Client: My minibinder covers a patch of the tail terminator made of strands, neighbouring loops and the start of the chain.

The target sequence is: MSTAVDILDHDDFRKLVEDNVLSAVAQYAPTYPVQLDNVPFEQPKSGYWVSLCIKTGDSQRRSIGSNLFIERTPGFVQIDVTIPKDKGHADVEKLAHKLADSLAYRKPSRGTVRGNFWKKSVGSAPVTGPYYRIMGRVFFWYEGFVKNIPAGV

The starting binder is: GEEDKADRILRAVRENGLSFAIFSRAFIDVYDPSEDPDNEPLSFDQILAEAVRRAKAEQAAAQ

A model of the two together, with the target as the first chain:
């Protein structure tokens, strides 16, 4: 039986966010393609799509014992809903709220990560070209254990 | 002398057959008392015991 500490994997947080938001897109807007950060994306001819990115700030560590820490990383998830200009706007604002609500005010976990999504902000965003965009932001911190010297692992 | 808290955590995880991933999120939830602002701060012993209890329940439910 292993006694090793599972070290914080920041990729578990990315997966946590993507799984929740993509599940919400599949439920509420299944025809919208989703643009992910640093993934090739061809703008759909329809002009309807969701963009998802994660912005992180500086991590901070809190000692629990010898060589064991809890590391907290703050940031926000940005979820943009884009539609063609002059196609109405009430449905896009409702969608942005529903997608943000897949995370907002929740404490989900995945693998080595515990999240806390403590604030939602939804509003219009500047765009170029023939589009209308609503920006959703969900502010978070996430935590996991970090060990400097995992002896015997 | 008193045993190091990190060693106590590792022993509790091992002796209870817990996944560290499941234990760690339970510990993080209990360690931060902001969920109940009227409560007294928990001792490390209380935090560890409650984290183990929650982790055992979660792991059993995942079976």
């Amino acid at each position: 039986m292993s006694t090793a500490v599972d070290i914080l994997d920041h990729d578990d947080f990315r997966k946590l966010v993507e799984d929740n938001v993509l599940s919400a897109v599949a439920q509420y807007a299944p025809t919208y393609p989703v643009q992910l950060d640093n993934v090739p994306f061809e703008q759909p001819k329809s002009g309807y799509w969701v963009s998802l990115c994660i912005k992180t700030g500086d991590s901070q560590r809190r000692s629990i014992g010898s060589n064991l820490f809890i590391e907290r990383t703050p940031g926000f998830v940005q979820i943009d809903v884009t539609i063609p200009k002059d196609k109405g706007h009430a449905d896009v604002e409702k969608l942005a709220h529903k997608l943000a609500d897949s995370l907002a005010y929740r404490k989900p976990s995945r693998g080595t990560v515990r999240g806390n999504f403590w604030k939602k902000s939804v509003g219009s965003a500047p765009v170029t070209g023939p589009y209308y965009r609503i920006m959703g932001r969900v502010f978070f911190w996430y935590e996991g254990f970090v060990k400097n010297i995992p002896a015997g692992v | 002398g008193e045993e190091d808290k990190a060693d106590r955590i590792l022993r509790a995880v091992r002796e209870n057959g817990l996944s560290f991933a499941i234990f760690s999120r339970a510990f993080i939830d209990v360690y931060d008392p902001s969920e109940d602002p009227d409560n007294e701060p928990l001792s490390f012993d209380q935090i560890l015991a409650e984290a183990v209890r929650r982790a055992k329940a979660e792991q059993a439910a995942a079976q």

How does it sit on that surface?

Consultant: Its second helix lies against the strands, and its first helix and leading loop sit alongside. Every structure and outcome here comes from prediction, with no binding measurements behind it. Each mutant is compared with the baseline, the best design up to that point, and all swaps are in the binder.

Client: Is the binder predicted to bind better with I9T?

Consultant: No, worse. I9, in the first helix, only grazes target I64 and L68. With threonine, no reliable binding pose emerges. A smaller, polar side chain probably suits these greasy neighbours poorly.

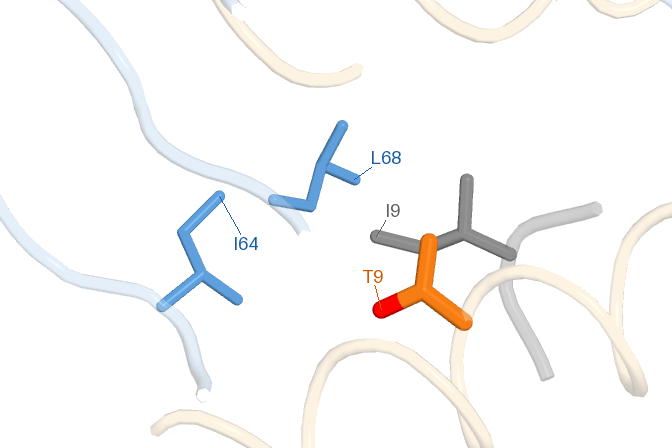
The I9T swap beside target I64 and L68, with the old side chain gray, the new one orange and target residues blue. Dashes in these pictures mark polar contacts in a single prediction; the text goes by what most predictions agree on, which may be fewer bonds.

Client: I'm curious whether K5Q with L10F is expected to hold the target more firmly than the baseline.

Consultant: No, less firmly. In the first helix, K5 brushes target I64 and L10 rests against target V5. The mutant's placement is uncertain. Phenylalanine may be too bulky there, but the loss of the lysine could also matter.

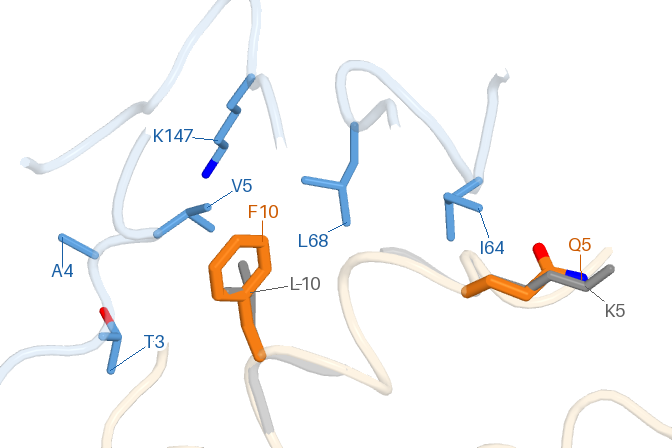
L10F and K5Q laid onto the earlier design's pose, near target T3, V5, I64 and L68.

Client: Is the I9L mutant predicted to be a poorer binder?

Consultant: No, a better one. Where isoleucine only skims target I64 and L68, leucine settles against target L68 and F145. It is just as greasy but branches farther from the backbone, which seems to fit this patch better. I9L joins the baseline.

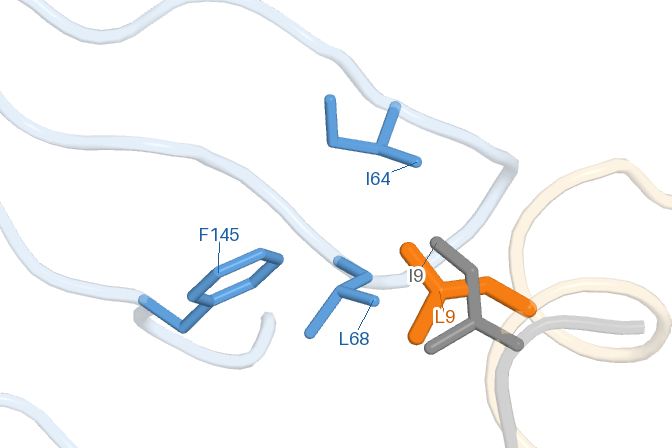
The I9L swap with target I64, L68 and F145.

Client: Does A57K improve predicted binding?

Consultant: No, it is about the same. Position 57, in the third helix, has no lasting contact with the target as alanine or lysine. Binder V13 gains a contact with target T3, without evident benefit. The baseline stays.

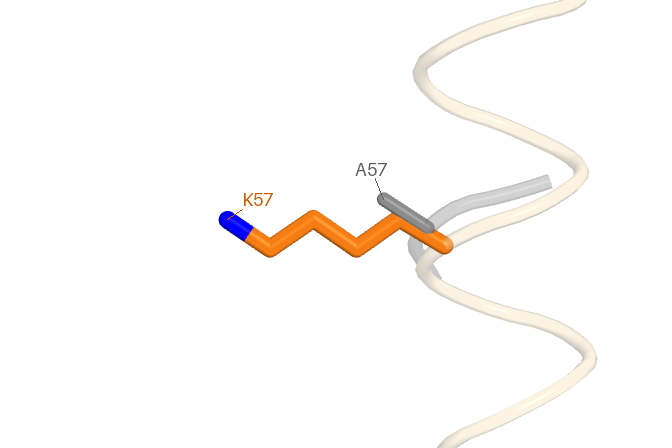
The A57K swap, with no target residue near enough to draw.

Client: Would P33Y together with A57K give a firmer predicted hold?

Consultant: Yes, far firmer. P33, in the second helix, lightly touches target R62, while neither Y33 nor K57 keeps a steady contact. Binder V13 again meets target T3. Since A57K alone gives that contact and changes little, the comparison points to P33Y, though the contacts don't explain the gain. Proline lacks the backbone NH for a helical hydrogen bond, so replacing it may steady the helix. Both swaps enter the baseline.

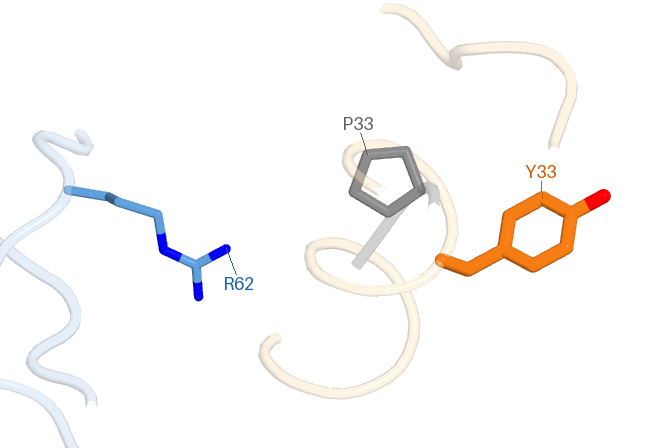
The P33Y swap near target R62.

Client: Is the mutant with F20V and D32M expected to bind more poorly?

Consultant: Yes, much more poorly. Both positions are in the second helix. F20 lies against target V5, D6 and F145, and D32 forms salt bridges with target R62 and R72, though it sits near the like-charged target E143. The mutant finds no dependable pose. Valine gives up the broad ring and methionine the charge, and either loss could be responsible.

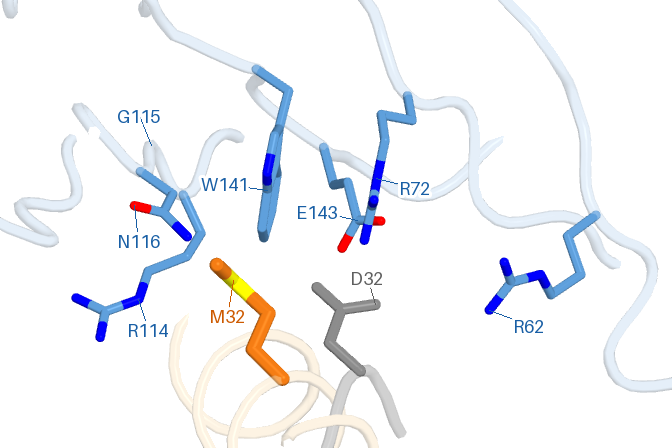
The D32M swap among target R62, R72, R114 and E143.

Client: Does the model have the binder doing better with D29Y?

Consultant: No, far worse. D29, in the second helix, makes a salt bridge with target R114. Tyrosine replaces that compact acid with a large neutral ring, and the binder no longer has a clear position. The site may need the charge, the small size or both.

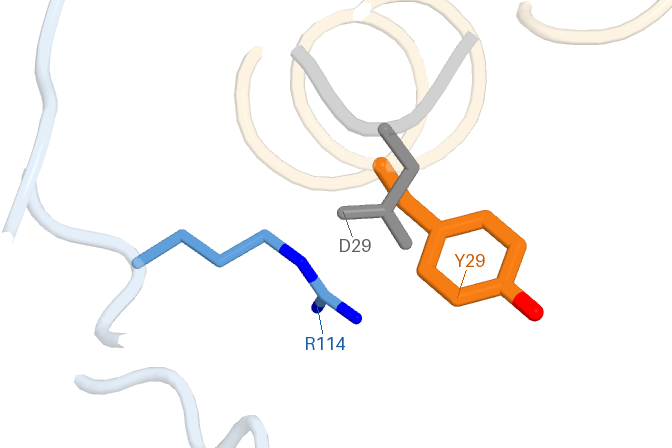
The D29Y swap beside target R114.

Client: I wonder whether K5I with A21F tightens the predicted hold.

Consultant: No, it loosens it greatly. K5 just reaches target I64, and A21, in the second helix, just reaches target D6 and G111. The mutant cannot be placed with confidence. A ring may crowd the space that alanine occupies, but K5I is not tested alone, so its share is unknown.

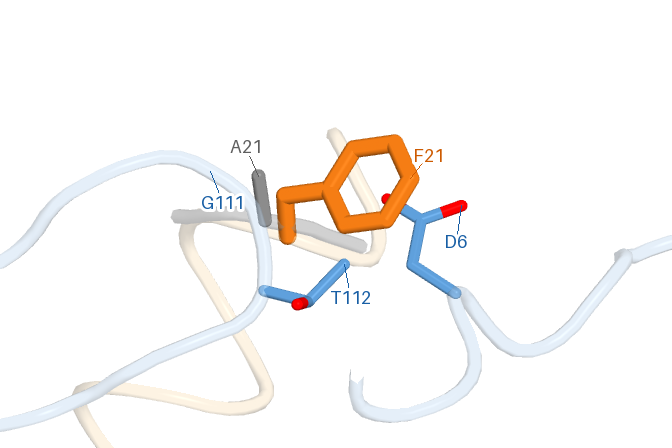
A21F laid onto the earlier design's pose, near target D6, G111 and T112.

Client: Is D4E with A49E a poorer binder in the prediction?

Consultant: Yes, poorer. D4, in the leading loop, nestles against target G65 and S66 and hydrogen bonds to the S66 backbone. E4 keeps that bond and the G65 contact but loses the packing against S66. Position 49, in the third helix, has no persistent target contact either way. The longer acid may fit the target loop less snugly, though A49E could also affect the binder's fold.

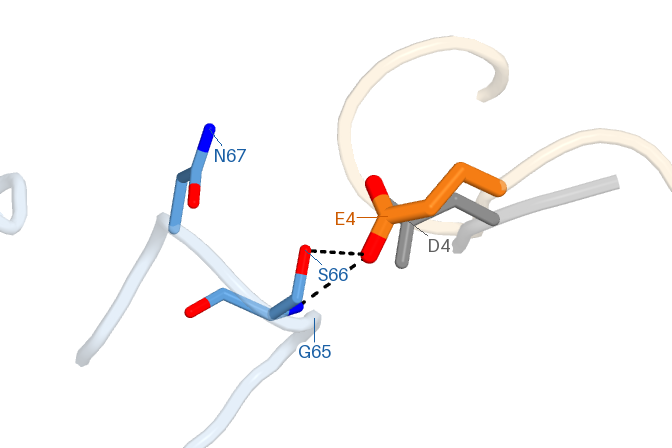
The D4E swap beside target G65, S66 and N67.

Client: Is binding expected to improve with R11G and R14G?

Consultant: No, it gets worse. In the first helix, R11 has no steady partner on the target, and R14 merely brushes target M1, S2 and T3. Neither glycine keeps a contact. Little is lost directly, so the cost may come from glycine's flexibility weakening the helix.

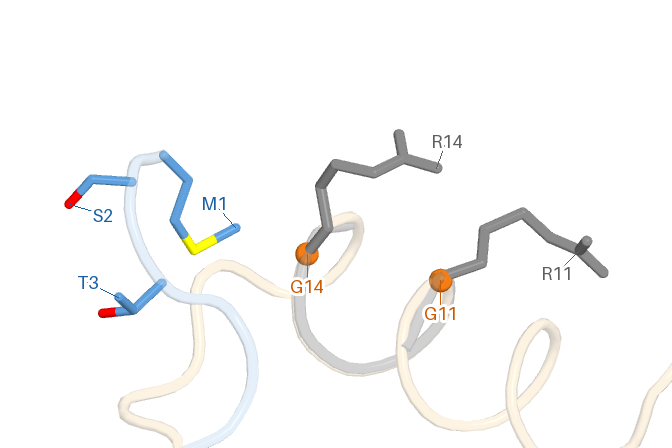
R14G and R11G near target M1, S2 and T3.

Client: What about D4S with D32R: is the modelled grip firmer?

Consultant: No, far less firm. S4 only grazes target S66, losing the aspartate's hydrogen bond and close packing. R32 gives up the salt bridges to target R62 and R72. Instead it packs and pairs with target E143 and hydrogen bonds to the backbone of target R114 and G115, which brings it near the positive charge of R114. Binder E35 now pairs with target R72, but also lies near target E143. The new bonds apparently don't make up for the losses, and neither swap can be singled out.

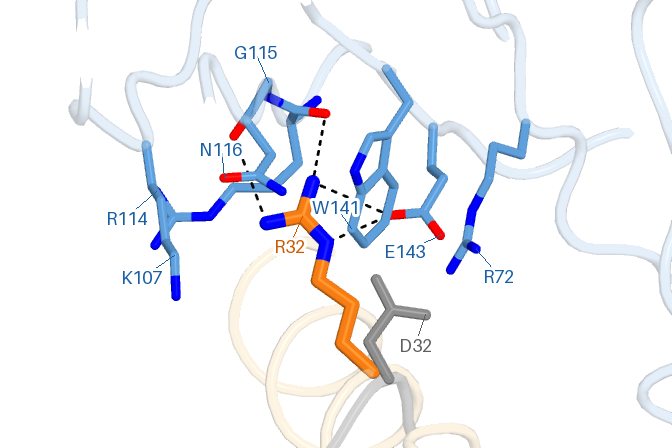
The D32R swap among target R72, R114, G115 and E143.

Client: Does F20H with E35H make a poorer predicted binder?

Consultant: Yes, a far poorer one. F20 normally covers target V5, D6 and F145, while E35, in the second helix, has only a glancing contact with target R62. No trustworthy pose remains. Histidine is smaller and more polar than phenylalanine, so I suspect lost hydrophobic packing, as with F20V, but both come with a second swap.

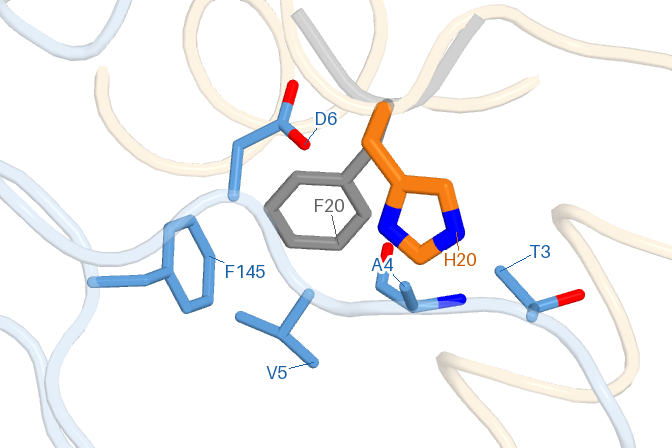
F20H laid onto the earlier design's pose, near target V5, D6 and F145.

Client: Does G1S give better computed binding?

Consultant: No, about the same. Neither glycine nor serine at the binder's tip stays in touch with the target, so the small added hydroxyl has little to act on. The baseline keeps G1.

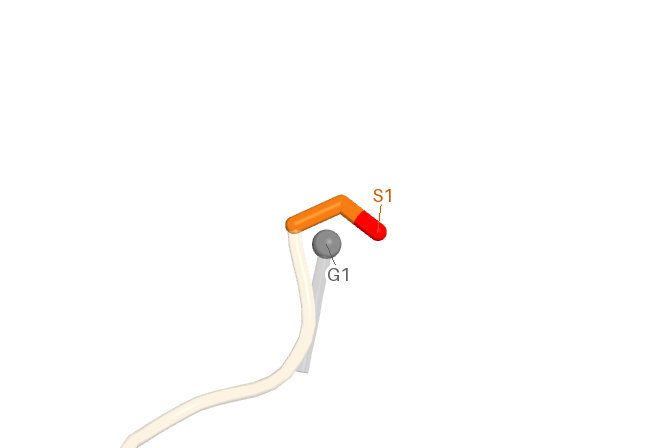
The G1S swap, with no target residue close enough to show.

Client: I'd like to know whether L10P with F44Y is predicted to bind more firmly.

Consultant: No, much less firmly. L10 rests on target T3 and V5, and F44, in the third helix, skims target I64. The mutant has no convincing pose. Proline could disrupt the first helix as well as remove leucine's packing, although tyrosine's added hydroxyl may also be unwelcome.

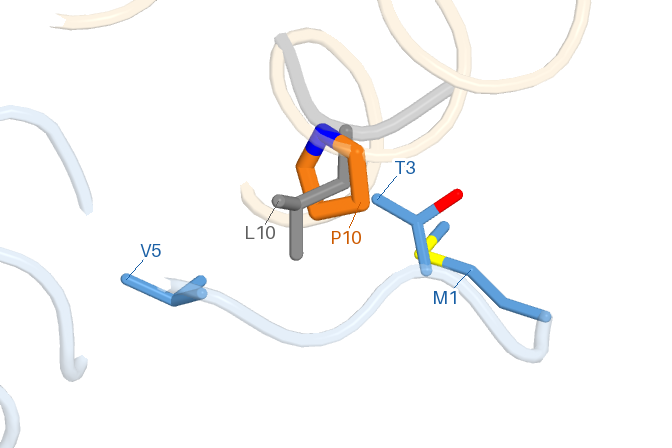
L10P laid onto the earlier design's pose, near target M1, T3 and V5.

Client: Is D29G expected to be a poorer binder than the baseline?

Consultant: Yes, far poorer. Glycine removes the acid that pairs with target R114, and the pose becomes uncertain. Since a tiny residue fares badly just as tyrosine does, crowding cannot be the whole story. The lost salt bridge is a plausible shared cause.

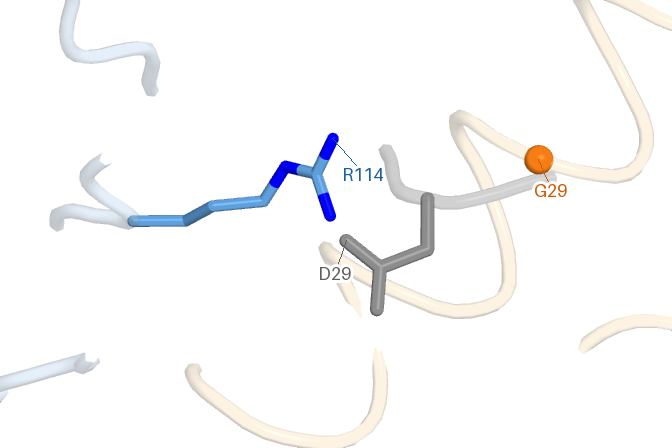
The D29G swap beside target R114.

Client: Does the binder do better in the prediction with E35D?

Consultant: No, about the same. Both acids make only light contact with target R62. The charge is preserved, and length seems to matter little at this edge of the interface. E35 stays.

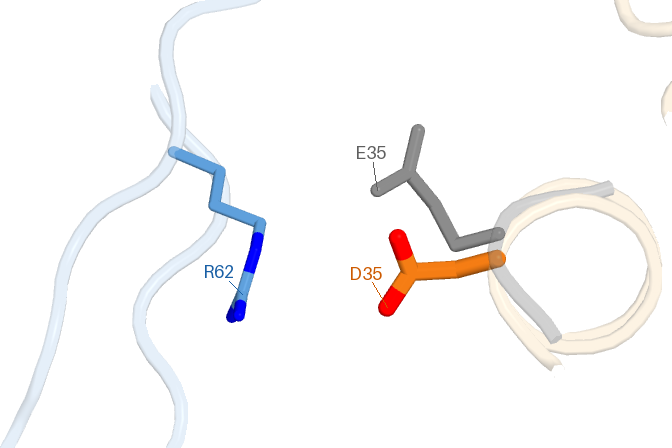
The E35D swap near target R62.

Client: And does D29E leave the target more firmly bound in the model?

Consultant: No, far less firmly. E29 keeps the salt bridge with target R114 and also packs against it. Elsewhere, binder R25 gains contact with target S109 and binder I28 with target G144, while binder V13 loses target T3. These contacts don't readily explain so large a drop. Taken with tyrosine and glycine, this suggests that charge alone is not enough and that aspartate's shorter reach matters too.

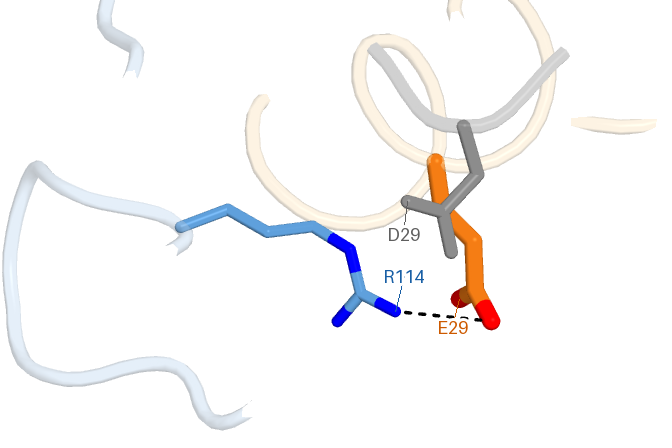
The D29E swap beside target R114.

Client: Which design comes out best overall?

Consultant: The one carrying I9L, P33Y and A57K. It is predicted to bind far better than the start, and its modelled interface is confident.

Its sequence is: GEEDKADRLLRAVRENGLSFAIFSRAFIDVYDYSEDPDNEPLSFDQILAEAVRRAKKEQAAAQ

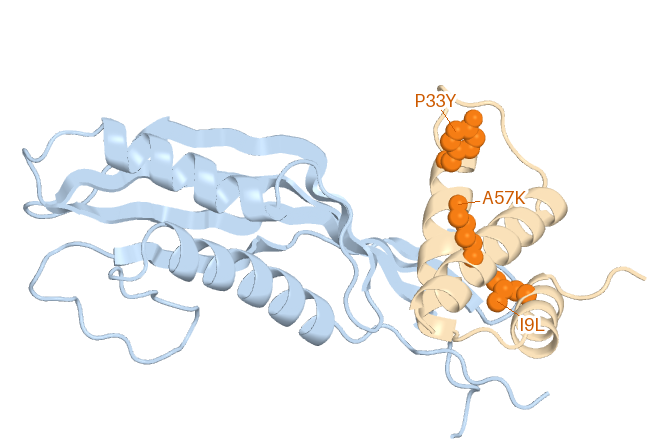
The whole final complex, with the target pale blue, the binder pale orange and the side chains that differ from the start as orange spheres.

Client: So what does this target want from a binder?

Consultant: The predictions favor a hydrophobic centre with short acids around it. Binder L9, F20, S24, F27 and I28 gather around target F145. Binder A6 and L9 meet target L68, F27 and Y31 cover target I64 and I70, and L10 and V13 rest on the start of the target chain. Leucine is the preferred residue of those tried at binder position 9, while much of the remaining packing is untested by single swaps.

Among the binder's acids, the clearest preference is for D29 against target R114, where even glutamate is disfavored. D32 between target R62 and R72, and D4 at the target's G65 and S66 loop, also look worth keeping, though that evidence comes from paired swaps. Tyrosine is favored over proline at binder position 33, perhaps for the helix's sake, and positions 1, 35 and 57 tolerate the single swaps tried.

The predictions argue against threonine at binder position 9 and any of the tested replacements for D29. More tentatively, they also discourage smaller or more polar residues at 20, added bulk at 10 or 21, loss of the negative charge at 32, and glycine or proline within the first helix.